# Editing a minibinder against a bacterial ester cyclase

The starting design is a helical, 67-residue minibinder that lies across the strands and neighboring loops of an ester cyclase from a Solirubrobacterales bacterium.

Target sequence: MAENATERHNAALVRRYFDVVWNHGDLAAIDNFFGDEFTNFGRRGADARALIRAIVAAWRAAFPDLFFHVEDEIICGDAVVHLVTCSGTHTGPFEHPAVGMLAPSGRSFRVDHMHIHRIRDGRIAQHWGTRNDLAMLQQLGAVAAPQTTGSITSSAGWQRSSGNEHPVTLGERPATGTG

Starting binder: MDLEFLLLFANPRKVFKNMAKTGKSDVDEFLEVFVESLVDNFHEFFKDNPDPRKEVKEAFEEVFEED

Predicted structure:
């Protein structure tokens, strides 16, 4: 592997960002991580840093133990890609665009995310990413988990009471993925 | 449905694996793998789109000082 010092510094910056801002909720530190012209998915409009601050605050209020664990990392030039495991316990109200407001369920989730950050002048300049919110919503009990023939509910124990037959209905994604 | 919503319902581990196995050293070519992985992940959404890669790239490359 031929990572240079700048690439190693960039990757360390993003890991600190996950930890300081997302894992510990230090919202005041956000301005230290982002460049003045930061874009999130290239979107124009509201201050992208203010949007991230609001999202972190909302997620940590819903999941006070919210945690991003970095599983793996790819570096290519100024781009840093992370595979993370995102986890939390649902003890506060949580609004999700697919299902609306969710009253605290007391359930926990653990799902993959992937995030791409581009770094310029030692600051995060761009972000893109993907999440698996279908799995998160299923784990929180807001969307029915797919039922397989046999004993899926018995292997999970507690899922016997959560229903057996509401296949993935959001976006028909599993059907698309299996087609 | 917009692309921002679709990104919430992807398969992040699969997308990451696709990016991990590319041999691209150029950043722009490397990021094209991300675009391709999204198009593949949501092929039913894009099935009638003549140029789905362009639509995804344009959604992600908008800059504030341009139109």
């Amino acid at each position: 592997m031929a990572e240079n010092a700048t690439e190693r510094h960039n990757a360390a910056l993003v890991r600190r960002y996950f930890d300081v801002v997302w894992n510990h909720g230090d919202l005041a530190a956000i301005d230290n991580f982002f460049g003045d012209e930061f874009t999130n998915f290239g979107r124009r409009g509201a201050d992208a840093r203010a949007l991230i601050r609001a999202i972190v605050a909302a997620w940590r209020a819903a999941f006070p133990d919210l945690f991003f664990h970095v599983e793996d990392e790819i570096i290519c030039g100024d781009a840093v890609v992370h595979l993370v495991t995102c986890s939390g316990t649902h003890t506060g109200p949580f609004e999700h665009p697919a299902v609306g407001m969710l009253a605290p369920s007391g359930r926990s989730f653990r799902v993959d995310h992937m995030h791409i950050h581009r770094i310029r002048d030692g600051r995060i300049a761009q972000h893109w990413g993907t999440r698996n919110d279908l799995a998160m919503l299923q784990q929180l009990g807001a969307v029915a988990a797919p039922q397989t023939t046999g004993s899926i509910t018995s292997s999970a124990g507690w899922q016997r009471s959560s229903g057996n037959e509401h296949p993935v209905t959001l976006g028909e994604r599993p059907a698309t993925g299996t087609g | 449905m917009d692309l921002e919503f679709l990104l919430l319902f992807a398969n992040p581990r699969k997308v990451f694996k696709n990016m991990a196995k590319t041999g691209k050293s150029d950043v722009d070519e490397f990021l094209e793998v991300f675009v391709e992985s999204l198009v593949d992940n949501f092929h039913e959404f894009f099935k009638d789109n003549p140029d789905p890669r362009k639509e995804v790239k344009e959604a992600f490359e908008e800059v504030f000082e341009e139109d």

All structures and outcomes here are computed, not measured.

The binder's Leu7, Leu8 and Ala10 form backbone hydrogen bonds with target Arg131 and Asp133, while its Phe9 nestles against target His96, Ala98, Asp133 and Leu134. In the second helix, binder Pro12 and Phe16 cover a largely hydrophobic surface around target Met114. Each variant is compared with the parent sequence, meaning the best design so far.

## 1. Valine 27 to leucine, phenylalanine 45 to alanine

These edits are predicted to disfavor binding. Leucine keeps valine's contact with target Cys76 but loses Gly77. Binder position 45 has no steady target contact either way, so any cost there may come through the binder's own fold.

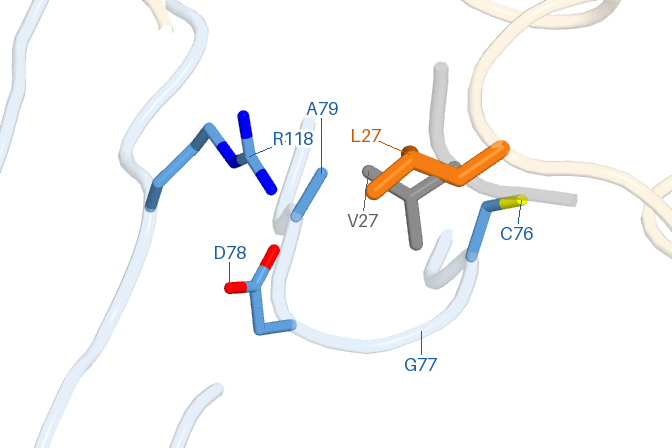
Valine 27 to leucine near target Cys76 and Gly77, with the old side chain gray, the new one orange and target residues blue. Dashes in these pictures mark polar contacts in a single prediction; some don't hold up in repeat predictions, and the text doesn't count them.

## 2. Alanine 20 to lysine, phenylalanine 64 to valine

This variant is modelled as about equal to the parent sequence, which stays. Lysine retains target Ile74 and adds a salt bridge to Asp72, while valine gives up the ring's contacts with target Arg43 and Arg44. The effects may cancel, or both may be small.

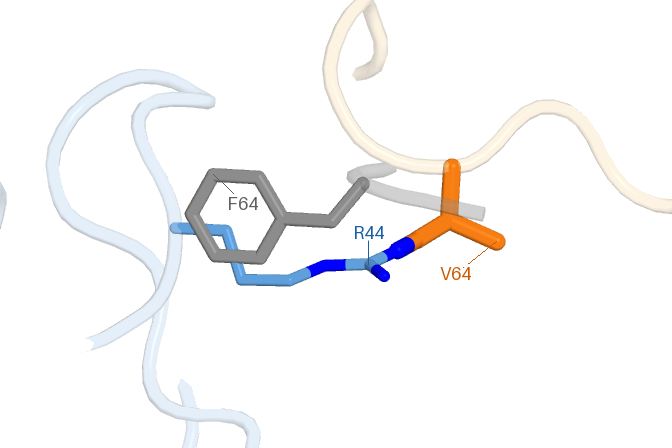
Phenylalanine 64 to valine near target Arg44, with the old binder laid onto the new pose.

## 3. Phenylalanine 5 to aspartate, alanine 20 to lysine, valine 27 to leucine

Here the prediction is looser binding. The lysine bridge to target Asp72 forms again, but aspartate loses the ring's hold on target Pro97 and Ala98, a nonpolar patch ill suited to a charge. Binder Leu27 only grazes the target.

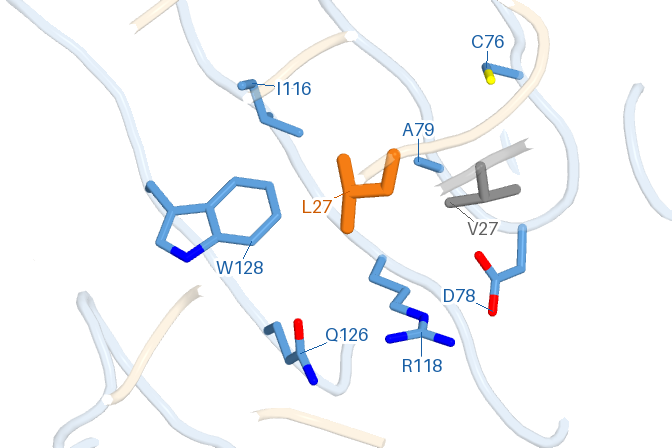
Valine 27 to leucine near target Cys76, Ala79 and Arg118.

## 4. Leucine 6 to aspartate, proline 12 to phenylalanine

The sequence with these edits is predicted to bind far more loosely. Proline fits against target residues 112 to 114, Arg131 and Asn132. In a different pose, phenylalanine instead takes the patch that binder Phe16 occupies in the parent sequence, suggesting the proline site cannot accommodate it. Binder position 6 stays off the interface.

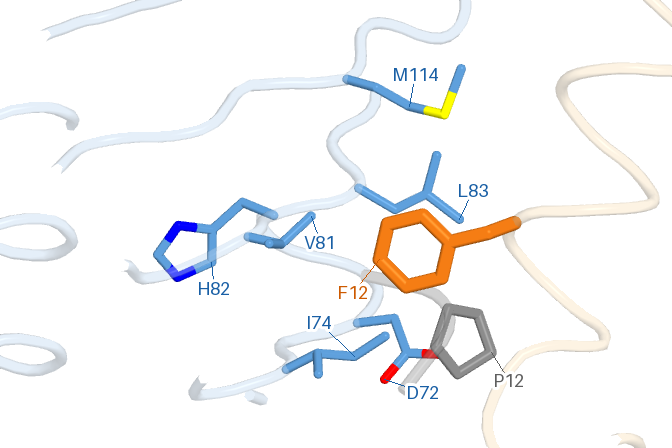
Proline 12 to phenylalanine near target Ile74, Val81 and Leu83, with the old binder laid onto the new pose.

## 5. Leucine 7 to aspartate, phenylalanine 16 to valine

This pair is expected to weaken the complex. Valine reaches only target Leu83 and Met114, a fraction of the ring's footprint. As the pose shifts, aspartate leaves target Phe41 and forms a salt bridge with Arg131, but also approaches the negative Asp133. Either edit could be responsible.

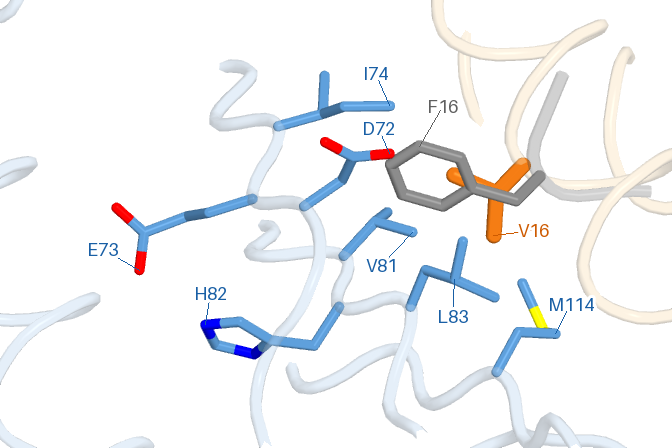
Phenylalanine 16 to valine near target Ile74, Leu83 and Met114.

## 6. Leucine 8 to alanine, phenylalanine 16 to tyrosine, valine 63 to phenylalanine

Together these have a roughly neutral influence on predicted binding and are not kept. Tyrosine adds hydrogen bonds to target Asp72 and the Glu73 backbone. Binder Phe63 reaches target Ile116, Arg118, Gln126 and Trp128, where valine has no steady contact. Alanine preserves the backbone bond to target Asp133 but loses Arg131, possibly offsetting those gains.

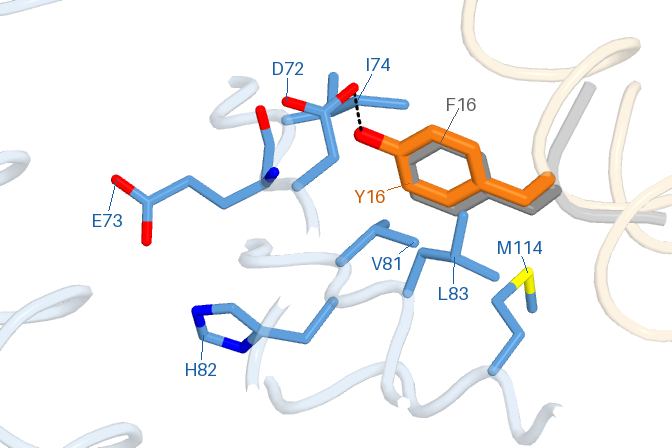
Phenylalanine 16 to tyrosine near target Asp72 and Glu73.

## 7. Leucine 8 to arginine, phenylalanine 9 to leucine, phenylalanine 64 to tyrosine

Against the parent sequence, this is the weaker predicted binder. Arginine puts positive charge beside target Arg131, and binder Ala10 loses its backbone bond to that residue. Binder Leu9 retains only target Leu134, while the tyrosine loses target Arg43 and Arg44.

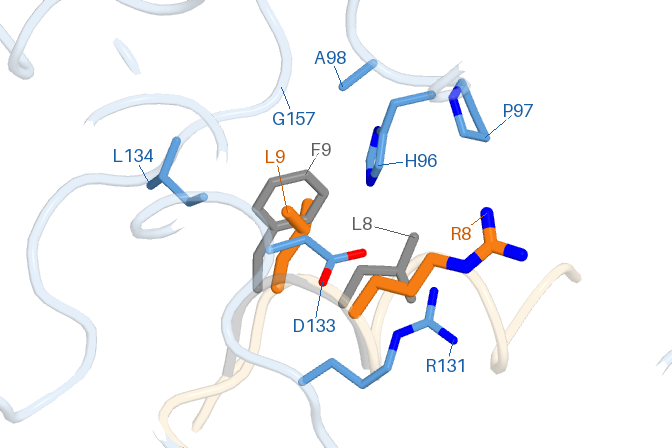
Leucine 8 to arginine and phenylalanine 9 to leucine near target Arg131, Asp133 and Leu134.

## 8. Proline 12 to asparagine, phenylalanine 16 to leucine, histidine 43 to valine

For this trio, computed binding is far looser. No reliable pose emerges, so there are no new contacts to interpret. Replacing two well-seated rings in the second helix is a plausible cause, whereas binder His43 has no steady target contact to lose.

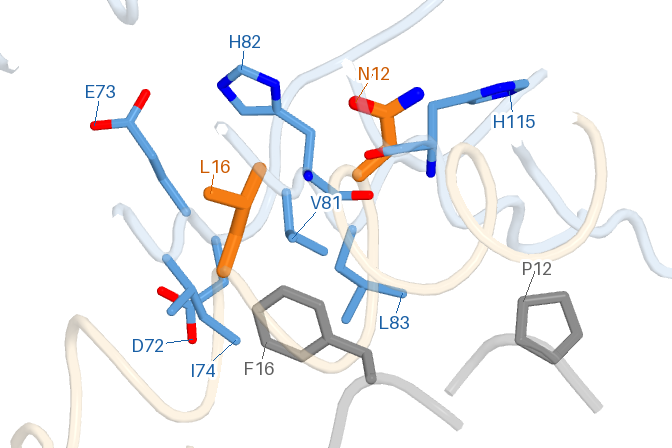
Proline 12 to asparagine and phenylalanine 16 to leucine, laid onto the earlier pose near target Ile74, Val81 and Leu83.

## 9. Leucine 7 to methionine, alanine 20 to valine, phenylalanine 60 to methionine

This sequence is predicted to bind more tightly and becomes the parent sequence. In a shifted pose, binder Met7 keeps target Phe41 and the Arg131 backbone bond while adding Thr130. Binder Val20 still meets target Ile74, and binder Met60 keeps target Trp128 but releases Phe41. Flexible methionines may settle better against the strands, though these modest contact changes single out no edit.

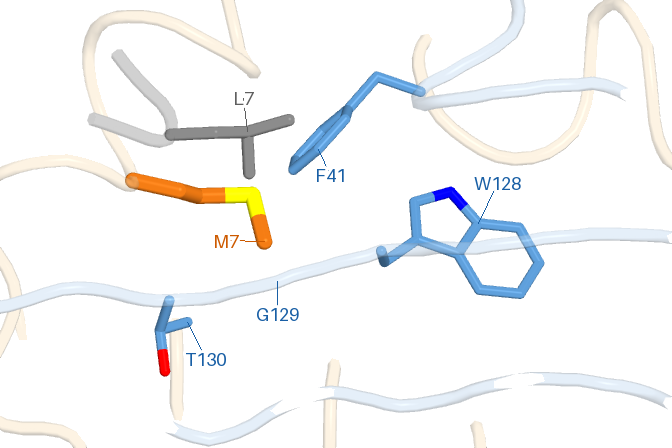
Leucine 7 to methionine near target Phe41, Trp128 and Thr130.

## 10. Phenylalanine 16 to tyrosine, valine 63 to phenylalanine

These edits are expected to strengthen the complex, and both carry forward. Tyrosine preserves the ring's broad footprint and adds hydrogen bonds to target Asp72 and the Glu73 backbone, suiting a hydrophobic patch with a polar rim. Unlike valine, binder Phe63 lies against target Ile116, Arg118, Gln126 and Trp128, its backbone bonding to Arg118. The pose shifts, and binder Leu3 and Met7 also reach target Trp128.

Variant 6 contains the same pair, which suggests that its alanine 8 masks a benefit, although the parent sequences also differ.

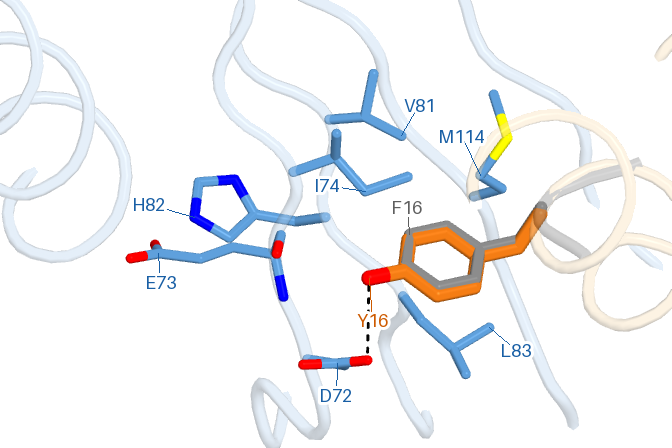
Phenylalanine 16 to tyrosine among target Asp72, Glu73, Val81 and Leu83.

## 11. Glutamate 4 to arginine, methionine 7 to isoleucine, methionine 60 to leucine

These edits strongly disfavor predicted binding. Reversing the charge removes a salt bridge to target Arg43. Both methionine replacements lose target Trp128, and isoleucine also loses Gly129 and Thr130 as the pose shifts. Branched side chains may lack the reach this arrangement needs.

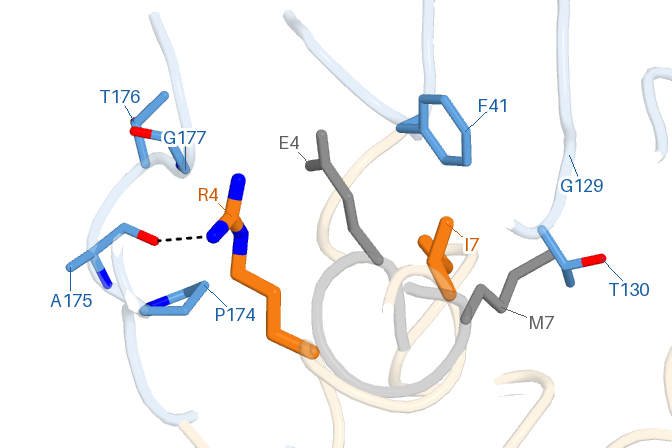
Methionine 7 to isoleucine and glutamate 4 to arginine near target Phe41, Thr130 and Thr176.

## 12. Leucine 8 to phenylalanine, phenylalanine 9 to histidine, arginine 13 to methionine

This variant is modelled as much the weaker binder. The more polar histidine merely brushes target Leu134, and binder Phe8 lacks leucine's backbone bond to target Asp133. Methionine still meets target Leu83 but cannot replace the salt bridges to Glu71 and Asp112. Binder Ala10 also loses its backbone bond.

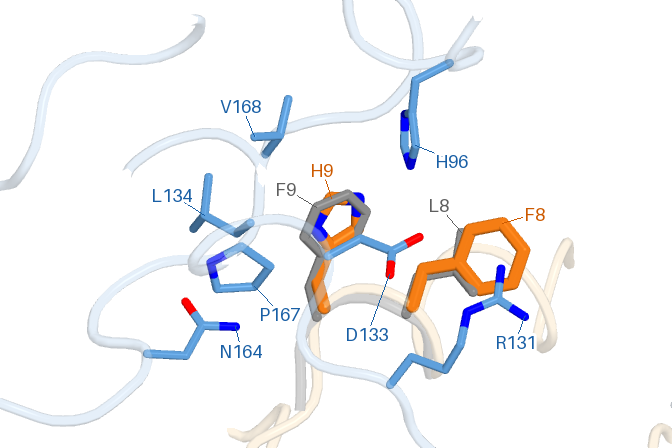
Leucine 8 to phenylalanine and phenylalanine 9 to histidine near target His96, Asp133 and Leu134.

## 13. Phenylalanine 9 to tyrosine, glutamate 65 to aspartate

For this pair, the prediction is looser binding. Tyrosine keeps target Asp133 but loses His96, Ala98, Leu134 and Trp158, suggesting that the site accommodates a hydroxyl poorly. Binder position 65 only skims the target with either acid.

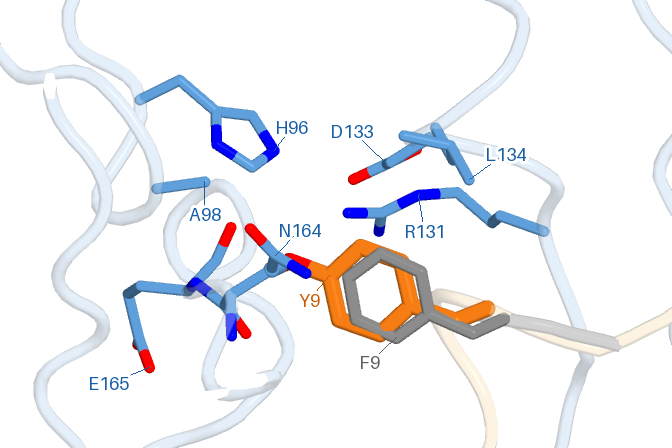
Phenylalanine 9 to tyrosine near target His96, Ala98 and Asp133.

## 14. Arginine 13 to lysine, serine 25 to glutamine, phenylalanine 45 to isoleucine

This sequence is computed to bind about as tightly as the parent sequence, which stays. Lysine touches target Asp112 but loses Leu83 and arginine's salt bridges, so those bridges appear dispensable. Binder position 25 remains marginal, and 45 remains off the interface.

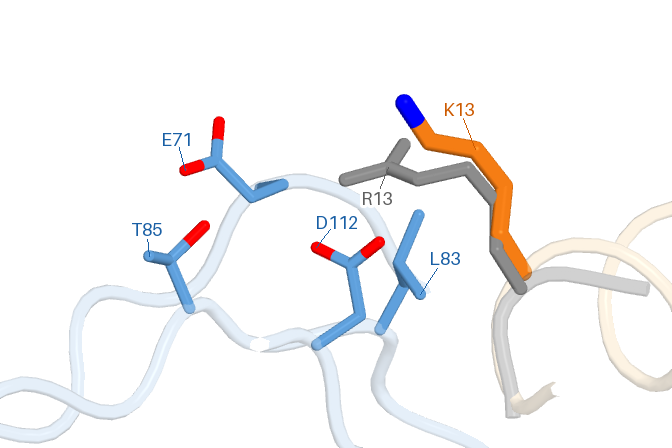
Arginine 13 to lysine near target Glu71, Leu83 and Asp112.

## 15. Leucine 3 to tyrosine, phenylalanine 9 to leucine, proline 12 to glutamate

These edits are expected to weaken the complex greatly. The pose is too uncertain to read contacts from. In the parent arrangement, glutamate would sit near target Asp112 and might be repelled, while the other edits alter side chains that meet target Trp128 and the His96 patch.

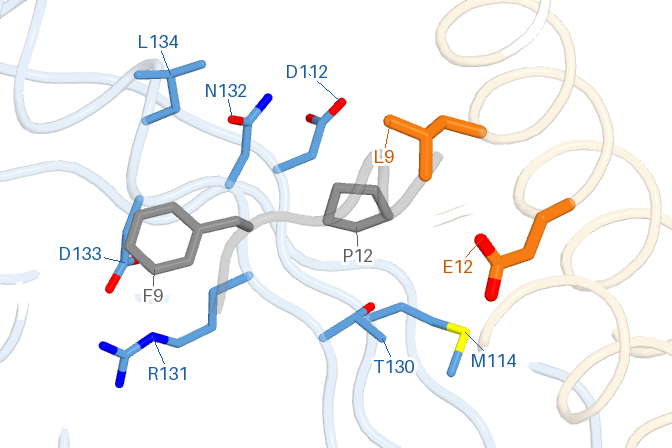
Proline 12 to glutamate and phenylalanine 9 to leucine, laid onto the earlier pose near target Asp112, Met114 and Leu134.

## 16. Leucine 3 to methionine, phenylalanine 63 to tyrosine, glutamate 65 to glutamine

This combination disfavors modelled binding. Tyrosine only grazes target Gln126 and Trp128 and loses the hydrogen bond to Arg118, perhaps because its hydroxyl prevents the same seating. Binder Met3 loses target Trp128, and binder Gln65 makes no lasting contact, so the cost may be shared.

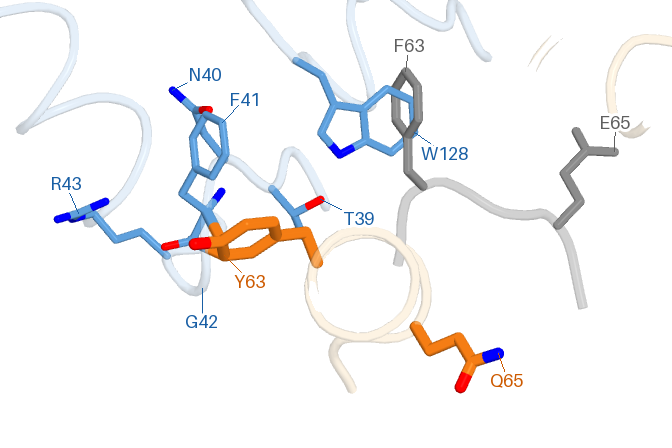
Phenylalanine 63 to tyrosine and glutamate 65 to glutamine near target Phe41 and Trp128, with the old binder laid onto the new pose.

## 17. Phenylalanine 9 to tyrosine, glutamate 62 to glutamine

This variant is a weaker predicted binder than the parent sequence. Tyrosine again loses target His96, Ala98 and Trp158. Glutamine gives up glutamate's contacts with target Thr39 and Gly42 and its hydrogen bonds to Gln126 and Trp128. The echo of variant 13 points toward the tyrosine without isolating it.

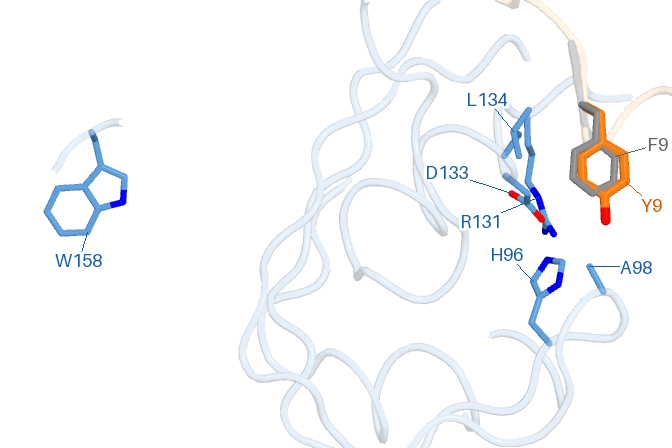
Phenylalanine 9 to tyrosine near target His96, Leu134 and Trp158.

## What this target wants

The best design is variant 10, with a confidently modelled interface and far better predicted binding than the start. It carries leucine 7 to methionine, phenylalanine 16 to tyrosine, alanine 20 to valine, phenylalanine 60 to methionine and valine 63 to phenylalanine.

Final binder: MDLEFLMLFANPRKVYKNMVKTGKSDVDEFLEVFVESLVDNFHEFFKDNPDPRKEVKEAMEEFFEED

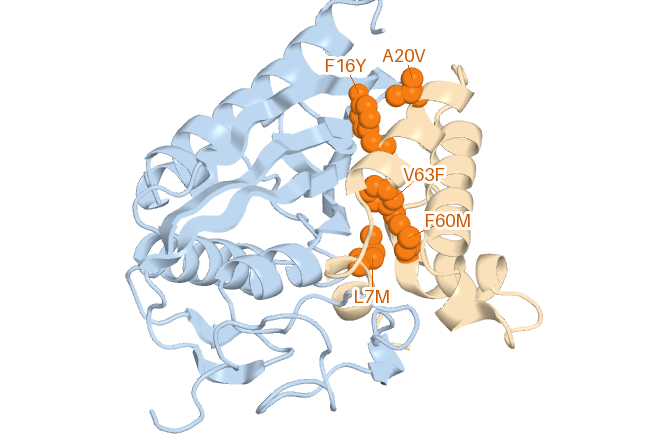
The final complex, with the target pale blue, the binder pale orange and side chains that differ from the start as orange spheres.

Since edits always come in groups, preferences at single positions are inferences. The predictions favor a binder that keeps its backbone bonds to target Arg131 and Asp133, with leucine at 8, phenylalanine at 9 and compact proline at 12. They favor tyrosine at 16, where a hydroxyl finds partners, together with phenylalanine at 63. Flexible methionines at 7 and 60 and a small hydrophobe at 20 suit the strands, while glutamates at 4 and 62 engage target Arg43 and Trp128, respectively.

They argue against replacing binder Phe9 or Pro12, shrinking the ring at 16, adding a hydroxyl at 63, lengthening valine 27, or putting charge at 5, 7 or 8. Close nonpolar fit and well-placed hydrogen bonds appear to count for more than extra salt bridges.